Designing a minibinder against LptA

The target is LptA from Corallincola, a protein of the lipopolysaccharide export system. Its site here consists of beta strands bearing mostly hydrophobic side chains, bordered by loops that offer polar groups and backbone for hydrogen bonding.

Target sequence: MNLKNRFTFSLVGLLLTTSASLSAVESDFNKEVRVDAKRQSIDIQKGIISFFDDVTVNQGTLQIFADTLQVEQSAGAGKEVLIAVGKPAKFSQVLESGQKMHAEAAEIRYRLADNTIQLTGAAVLTQQDSVVKGETIHYDIAKQKMVAESGTDKDDRVTTIFLPEQLQQQLGESKE

Starting binder, a helical protein of 74 residues: DRIKEAMEDFLSRLRSGNYKLSDEEIEEIEYAFNNMKKSPSISWASLLYIDAIMQLFRGKFGDLEEDFRERLSQ

Co-folded model of the target and the binder:
Amino acid sequence: MNLKNRFTFSLVGLLLTTSASLSAVESDFNKEVRVDAKRQSIDIQKGIISFFDDVTVNQGTLQIFADTLQVEQSAGAGKEVLIAVGKPAKFSQVLESGQKMHAEAAEIRYRLADNTIQLTGAAVLTQQDSVVKGETIHYDIAKQKMVAESGTDKDDRVTTIFLPEQLQQQLGESKE
Amino acid sequence: DRIKEAMEDFLSRLRSGNYKLSDEEIEEIEYAFNNMKKSPSISWASLLYIDAIMQLFRGKFGDLEEDFRERLSQ
């Protein structure tokens, strides 16, 4: 039986221990990674995998959507960088704190070793009820620390937006 | 490291087996696996890379691919 997606890649979760009865929450990086694309190429000597056309990555709560995706090992194994390009490229995840985060940009670079993302080109980071916009946003997912920068034009600014309805609910009556 | 042990077993059996791989193909696979083994731990992106290599040479490994995947899922 032939799959509709010719270049579907599934990776079985390699570190799963199902016999543990602990109530610990497993992180996304321990879960199966699935990449779906129309085409794939690999350059073994350069350590580059490229995925093309309507690319999706799923690993637990982590999701990436892009027009193209590259996985690069050129900086060395264990220092892989995922480079997602789209109009926009999108990245989302439920953080260990339980907060949902969503990121959009023309280019998203995800550094696995550092668990950091760099958003470039009309960057938007949404976390909980706030939105931060800039030309470039650097976000450390593990430390939940962010630096945003505007473009180089005089009128470019970093913009932070709070949702008024959500903020009013948080400042209003608290439930007991 | 269980993943590195599985990779070492794969490479040993790849070299000692009589698979339909050219010497150049074997050398490329060995280069990639040995480079990844130099990392302190094997990232999931490296596992994607291993999967892509196995798919590129699908049909040339006999049972090695299935055995490797089984060792990783234990």

All structures and outcomes here are computed from predicted interfaces, and none is measured. Each round makes replacements in the template, meaning the best binder so far, and they carry forward only if predicted binding improves.

Round 1 is Ala52Tyr + Phe57Leu, both in the binder's third helix. Ala52 rests on target Ile42 and Ile49, and Phe57 on target Ile44. The variant is predicted to bind far more weakly than the template. It cannot be placed reliably on the target, so the cause is uncertain: tyrosine may crowd the strands, or leucine may cover Ile44 less well.

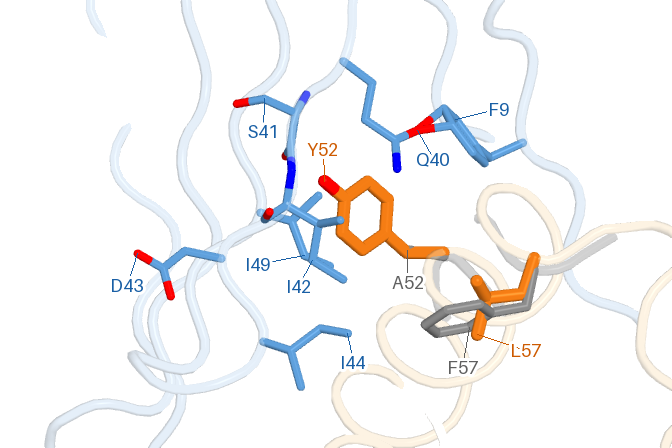
Ala52Tyr + Phe57Leu overlaid on the template's pose, with old side chains gray, new ones orange, and target residues, including Ile42, Ile44 and Ile49, blue. These views use one predicted model apiece and draw its polar contacts as dashes; the text counts only contacts that most of the models share.

Round 2 is Ala45Leu + Ser46Asp, early in the third helix. Ala45 lies against target Glu80, and Ser46 hydrogen-bonds to target Gln73 and Glu80. The predicted interaction suffers. No dependable pose emerges, but aspartate could repel Glu80, and leucine may be too bulky.

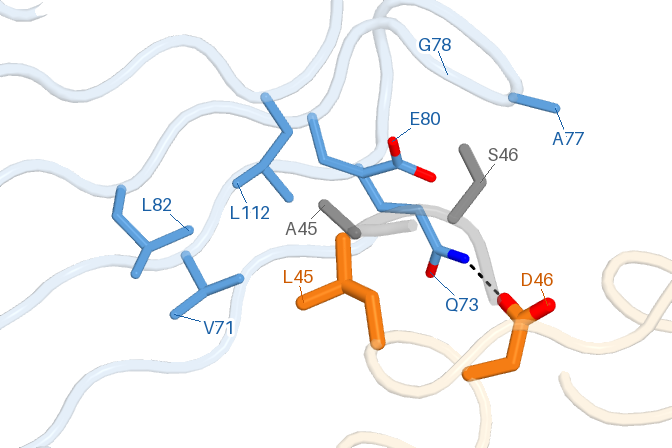
Ala45Leu + Ser46Asp near target Gln73, Glu80 and Leu112.

Round 3 is Tyr31Ser + Ala32Trp, in the second helix, where the old residues graze target Gln45 and Ile44, respectively. With these replacements, the binder is expected to bind less strongly. Its placement is uncertain, though tryptophan plausibly needs more room than Ile44 leaves.

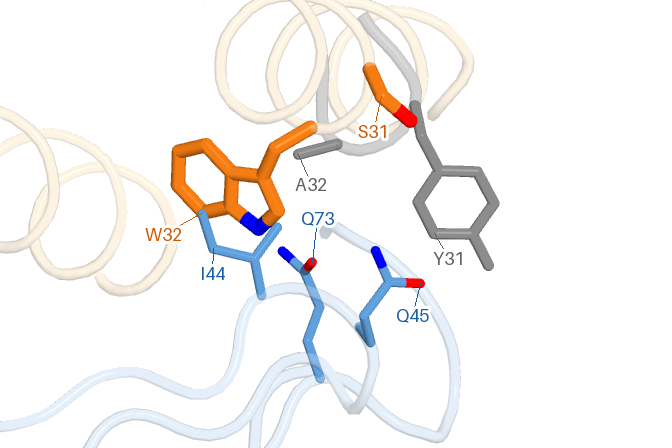
Tyr31Ser + Ala32Trp near target Ile44, Gln45 and Gln73.

Round 4 is Asn35Arg + Ala52Gly. Asn35, in the second helix, just reaches target Ala77, while Ala52 sits on target Ile42 and Ile49. This variant is predicted to show stronger binding, and it becomes the template. Arg35 hydrogen-bonds to the backbone of target Gln45, and Gly52 only skims the strands. Binder Trp44 gains contact with target Leu62, although Ser46 loses its bond to target Gln73. Arginine's reach, the room left by glycine, or both may help.

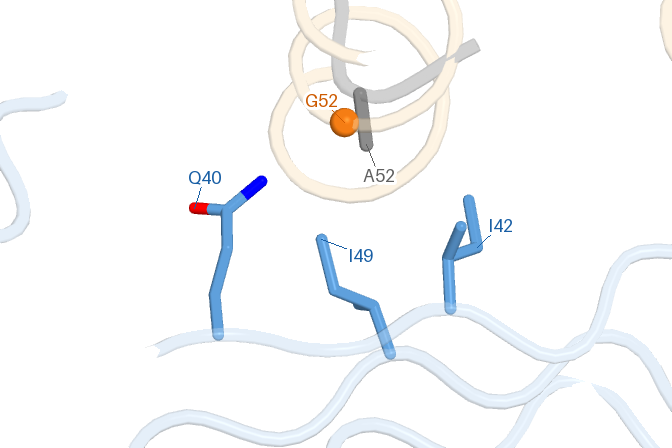
Ala52Gly near target Gln40, Ile42 and Ile49.

Round 5 is Ser39Gly + Leu48Tyr. Ser39, in a loop, touches target Ala77 and hydrogen-bonds to its backbone, while Leu48, in the third helix, meets target Val33 and Val35. The modelled interaction suffers greatly. Without a trustworthy pose, we can only suspect that glycine loosens the loop or that tyrosine fits poorly against the valines.

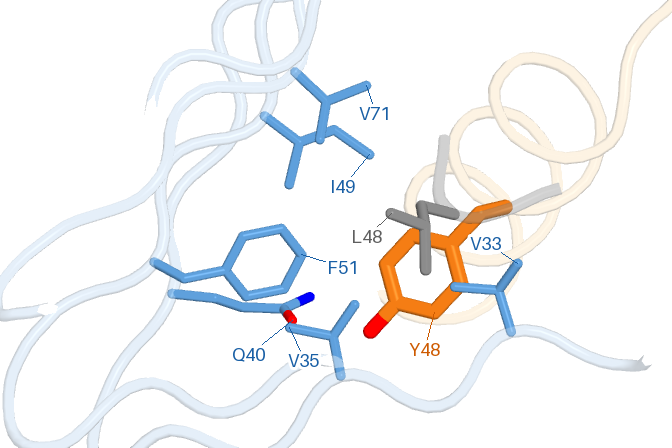
Leu48Tyr near target Val33, Val35 and Phe51.

Round 6 is Ala45Gly + Leu56Glu. Ala45 now contacts target Glu80 and Leu112, and Leu56, farther along the same helix, contacts target Ile42. So altered, the binder is predicted to bind less strongly. Gly45 keeps only faint contacts, Glu56 still lies on Ile42, and binder Met36 loses target Ala77. The missing methyl group or a carboxylate beside a hydrophobic residue may be responsible.

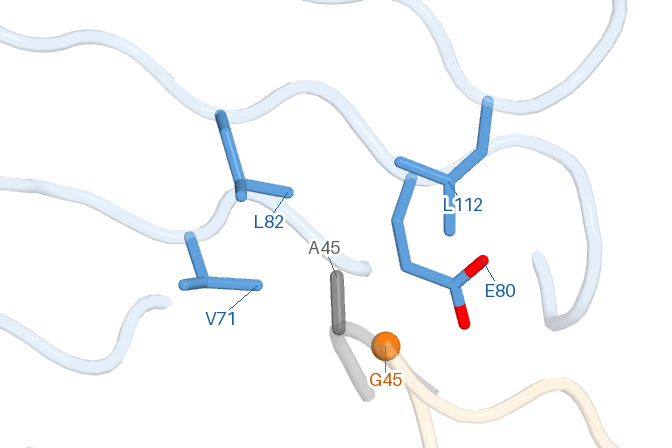
Ala45Gly near target Val71, Glu80 and Leu112.

Round 7 is Ala32Gly + Tyr49Val. Ala32 brushes target Ile44. Tyr49, in the third helix, spreads over target Ile42, Ile44, Gly47, Ile49 and Gln73 and hydrogen-bonds to the Ile44 backbone. The variant is expected to bind more strongly, and both replacements join the template. Gly32 still brushes Ile44, and Val49 contacts only Gln73. Binder Arg35 trades its bond to target Gln45 for one to Gln73, and binder Gln55 loses a bond to target Gln40. The lost contacts do not explain the gain; perhaps smaller side chains let the helices settle more comfortably.

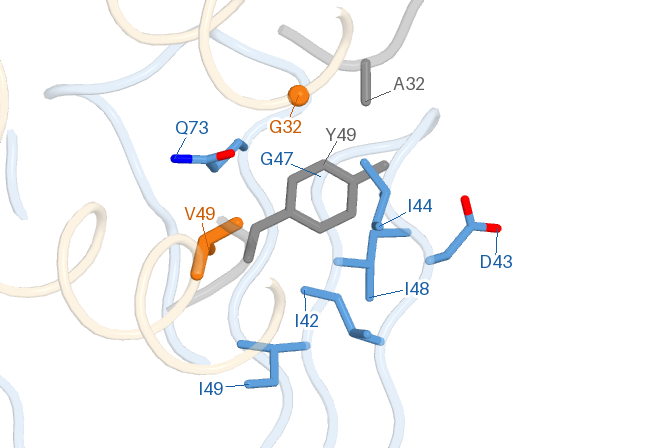
Ala32Gly + Tyr49Val near target Ile42, Ile44 and Gln73.

Round 8 is Gly32Pro + Gln55Leu. Gly32 lightly touches target Ile44, as Gln55, in the third helix, does target Gln40. The computed interaction suffers badly. Both new residues pack more fully against those partners, but binder Glu28 loses Ile44, and Arg35 gives up bonds to target Ile44 and Gln73 while regaining Gln45. Proline may distort the second helix or crowd the target loop.

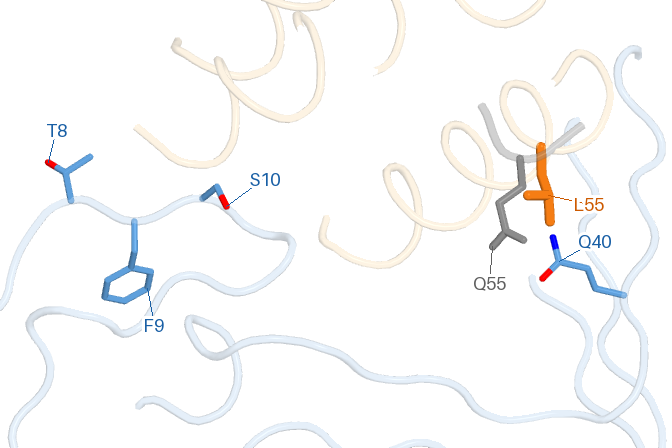
Gln55Leu near target Phe9 and Gln40.

Round 9 is Asp51Arg + Gln55Met, both in the third helix. Asp51 has no lasting target contact, and Gln55 grazes target Gln40. With this pair, the binder is expected to bind less strongly. Arg51 finds no steady partner, Met55 leans on Gln40, Ala45 gains target Leu112, and Trp44 loses its hydrogen bond to target Gln59. Methionine, like leucine, may be a poor match for the amide of Gln40.

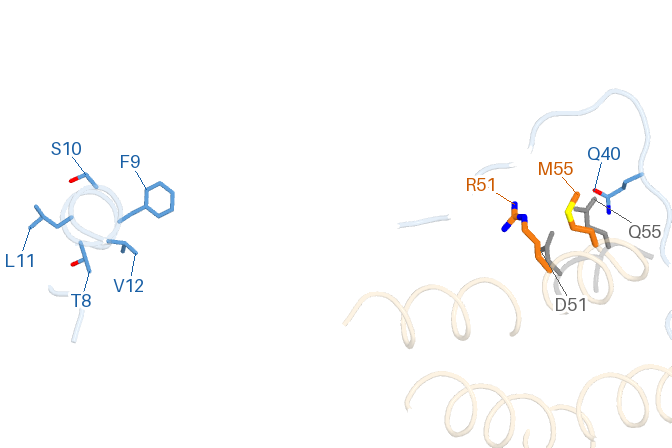
Asp51Arg + Gln55Met near target Phe9, Leu11 and Gln40.

Round 10 is Ser41Val + Ala45Val. Ser41, in a loop, skims target Ala77 and Gly78, and Ala45 rests on target Glu80. The variant is predicted to show much weaker binding. Val41 keeps the same light contacts, Val45 adds target Val71, Leu82 and Leu112, and Arg35 gains a bond to target Gln45. However, binder Ser46 loses its bond to the target Gly78 backbone and its own backbone bond to Glu80. Extra bulk at position 45 may pry these groups apart.

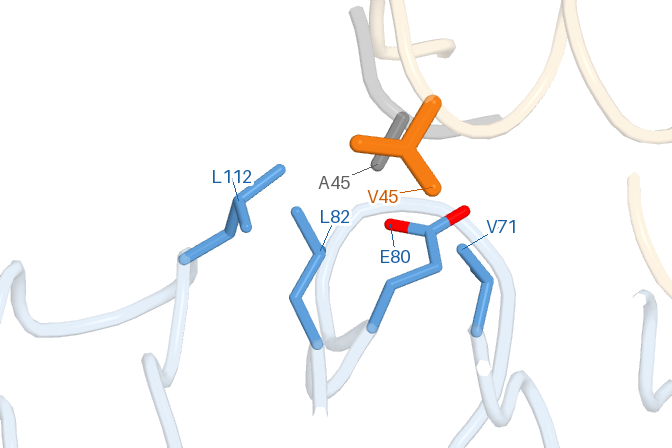
Ala45Val near target Val71, Glu80, Leu82 and Leu112.

Round 11 is Gln55Asn + Leu56Lys. Gln55 just reaches target Gln40, and Leu56 lies on target Ile42. The predicted interaction benefits, making this the new template. Asn55 hydrogen-bonds to Gln40, Lys56 keeps the Ile42 contact, and Arg35 adds a bond to the target Gln45 backbone. The shorter amide may align better, while lysine's long hydrocarbon stem can stand in for leucine.

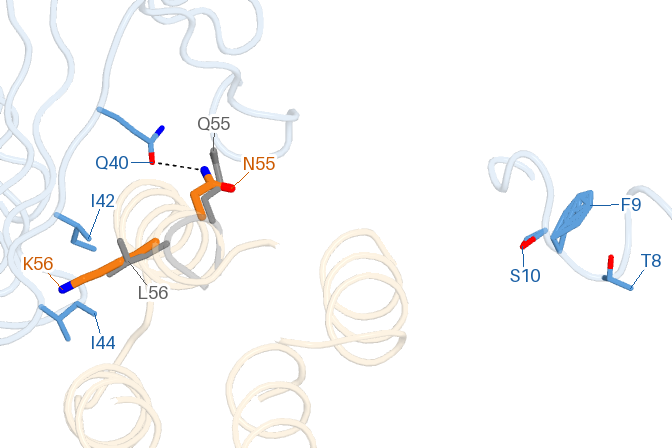
Gln55Asn + Leu56Lys near target Gln40, Ile42 and Ile44.

Round 12 is Lys38Glu + Leu48Ile. Lys38, in the second helix, has no steady partner, and Leu48 contacts target Val35. Thus changed, the binder is predicted to bind about as strongly, so the template stays. Glu38 remains free of the target, while Ile48 reaches target Val33, Val35, Phe51 and Val71. The wider contact brings no evident gain.

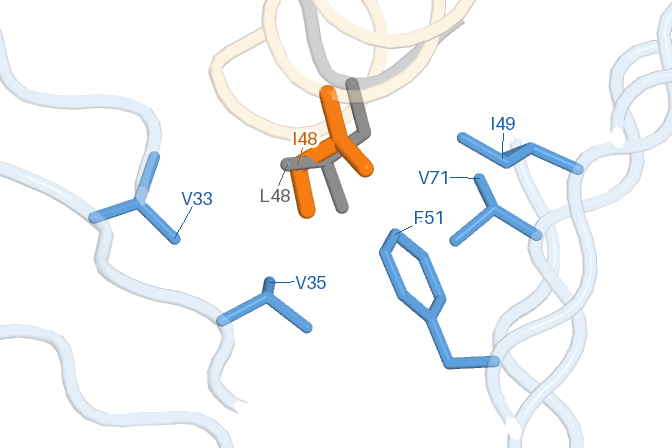
Leu48Ile near target Val33, Val35, Phe51 and Val71.

Round 13 is Ser39Ala + Leu48Ile. Ser39 hydrogen-bonds to the target Ala77 backbone, and Leu48 meets target Val35. Binding is expected to be on par with the template, which is retained. Ala39 touches Ala77 without the bond, Ile48 spreads as before, and Ala45 gains target Leu112. The serine's bond seems dispensable, unless the added packing offsets its loss.

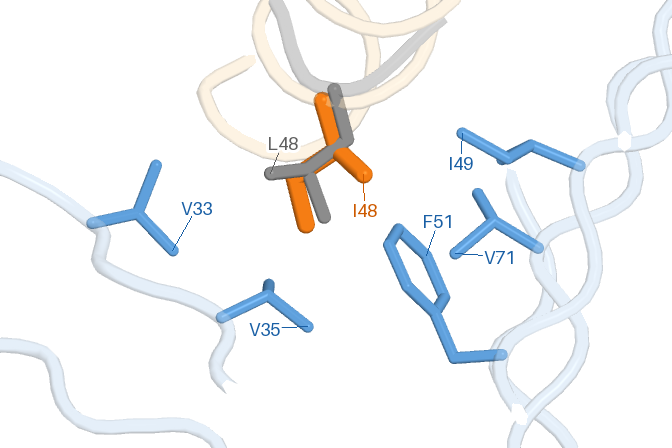
Leu48Ile beside target Val35, Ile49 and Phe51.

Round 14 is Arg35Lys + Ala45Val. Arg35 hydrogen-bonds to target Gln73 and the backbone of target Ile44 and Gln45, while Ala45 sits on target Glu80. The modelled interaction suffers severely. Lys35 makes only glancing contacts. Val45 adds target Val71 and binder Leu72 picks up target Leu11, but Ser46 loses the same bonds as in round 10. That repetition implicates valine, and lysine probably cannot reproduce arginine's spread of hydrogen bonds.

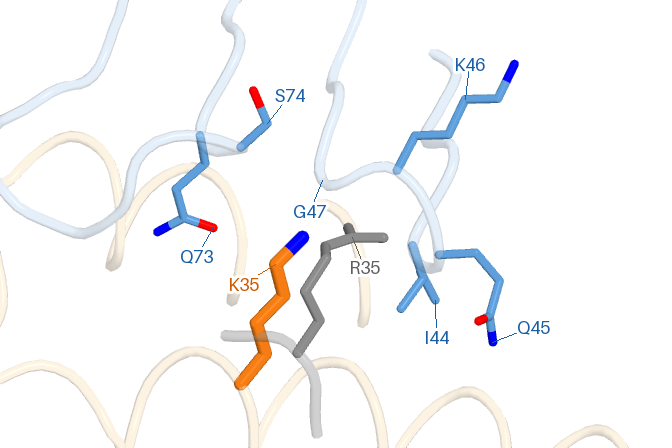
Arg35Lys near target Ile44, Gln45 and Gln73.

Round 15 is Leu48Trp + Lys56Glu. Leu48 rests on target Val35, and Lys56 on target Ile42. With these replacements, the binder is expected to bind far less strongly. Trp48 touches a broad hydrophobic patch including target Phe51, Val57 and Leu69, and Glu56 stays on Ile42, but Asn55 loses its bond to target Gln40. The large ring may displace the helix, and glutamate may be unfavorable here, as suspected in round 6.

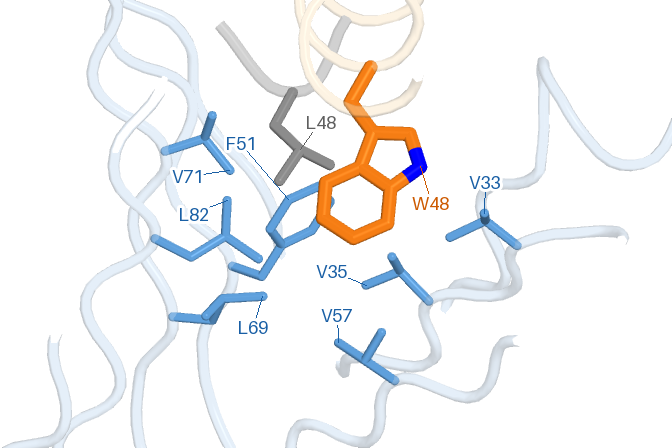
Leu48Trp near target Val35, Phe51, Val57 and Leu69.

Round 16 is Gly32Thr + Ser46Arg. Gly32 grazes target Ile44, and Ser46 hydrogen-bonds to target Gly78 and Glu80. The variant is predicted to bind far more weakly than the template. No reliable pose is available, but both larger residues may crowd the target, and arginine is unlikely to preserve serine's close hydrogen bonds.

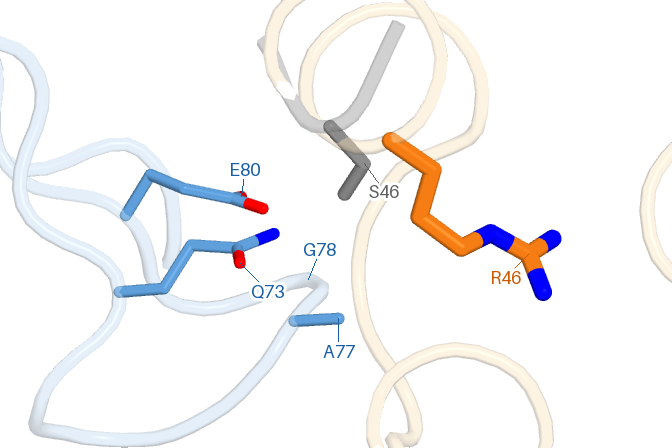
Ser46Arg overlaid on the template's pose, near target Gln73, Gly78 and Glu80.

The best design overall comes from round 11 and carries Ala32Gly + Asn35Arg + Tyr49Val + Ala52Gly + Gln55Asn + Leu56Lys. Its interface is confidently modelled, and its predicted binding is far better than that of the starting binder.

Final sequence: DRIKEAMEDFLSRLRSGNYKLSDEEIEEIEYGFNRMKKSPSISWASLLVIDGIMNKFRGKFGDLEEDFRERLSQ

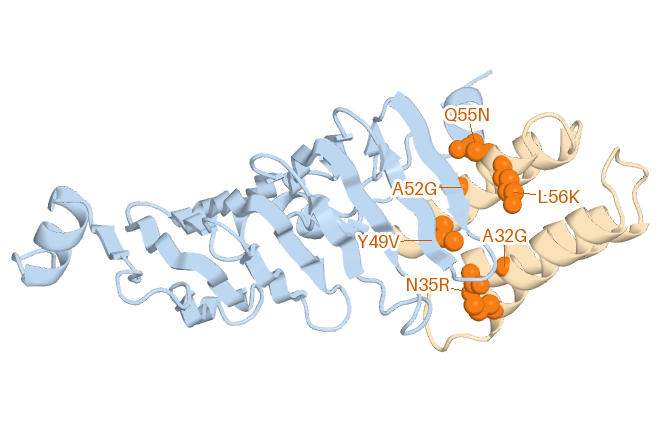
The final complex, with the target pale blue, the binder pale orange, and side chains that differ from the start as orange spheres.

Because replacements come in pairs, preferences at single positions remain inferences. The predictions favor a hydrophobic binder face, with Trp44 against target Val33, Leu82 and Leu112, leucine or isoleucine at 48 against target Val35, and Ile53 and Phe57 against target Ile44. Around it they favor well-placed polar groups: arginine at 35 for the target's Ile44 and Gln45 backbone and Gln73, serine at 46 for target Gly78 and Glu80, and asparagine at 55 for target Gln40. Lysine at 56 suits target Ile42.

Elsewhere on the binder they favor modest size, with glycine at 32 and 52, alanine at 45 and valine at 49. They disfavor designs with larger residues at 32, 45 or 46, glycine at 45, aromatic rings at 48 or 52, hydrophobic residues at 55, or glutamate at 56. On this target, added packing is predicted to be a poor trade when it costs the hydrogen bonds of binder positions 35, 46 or 55.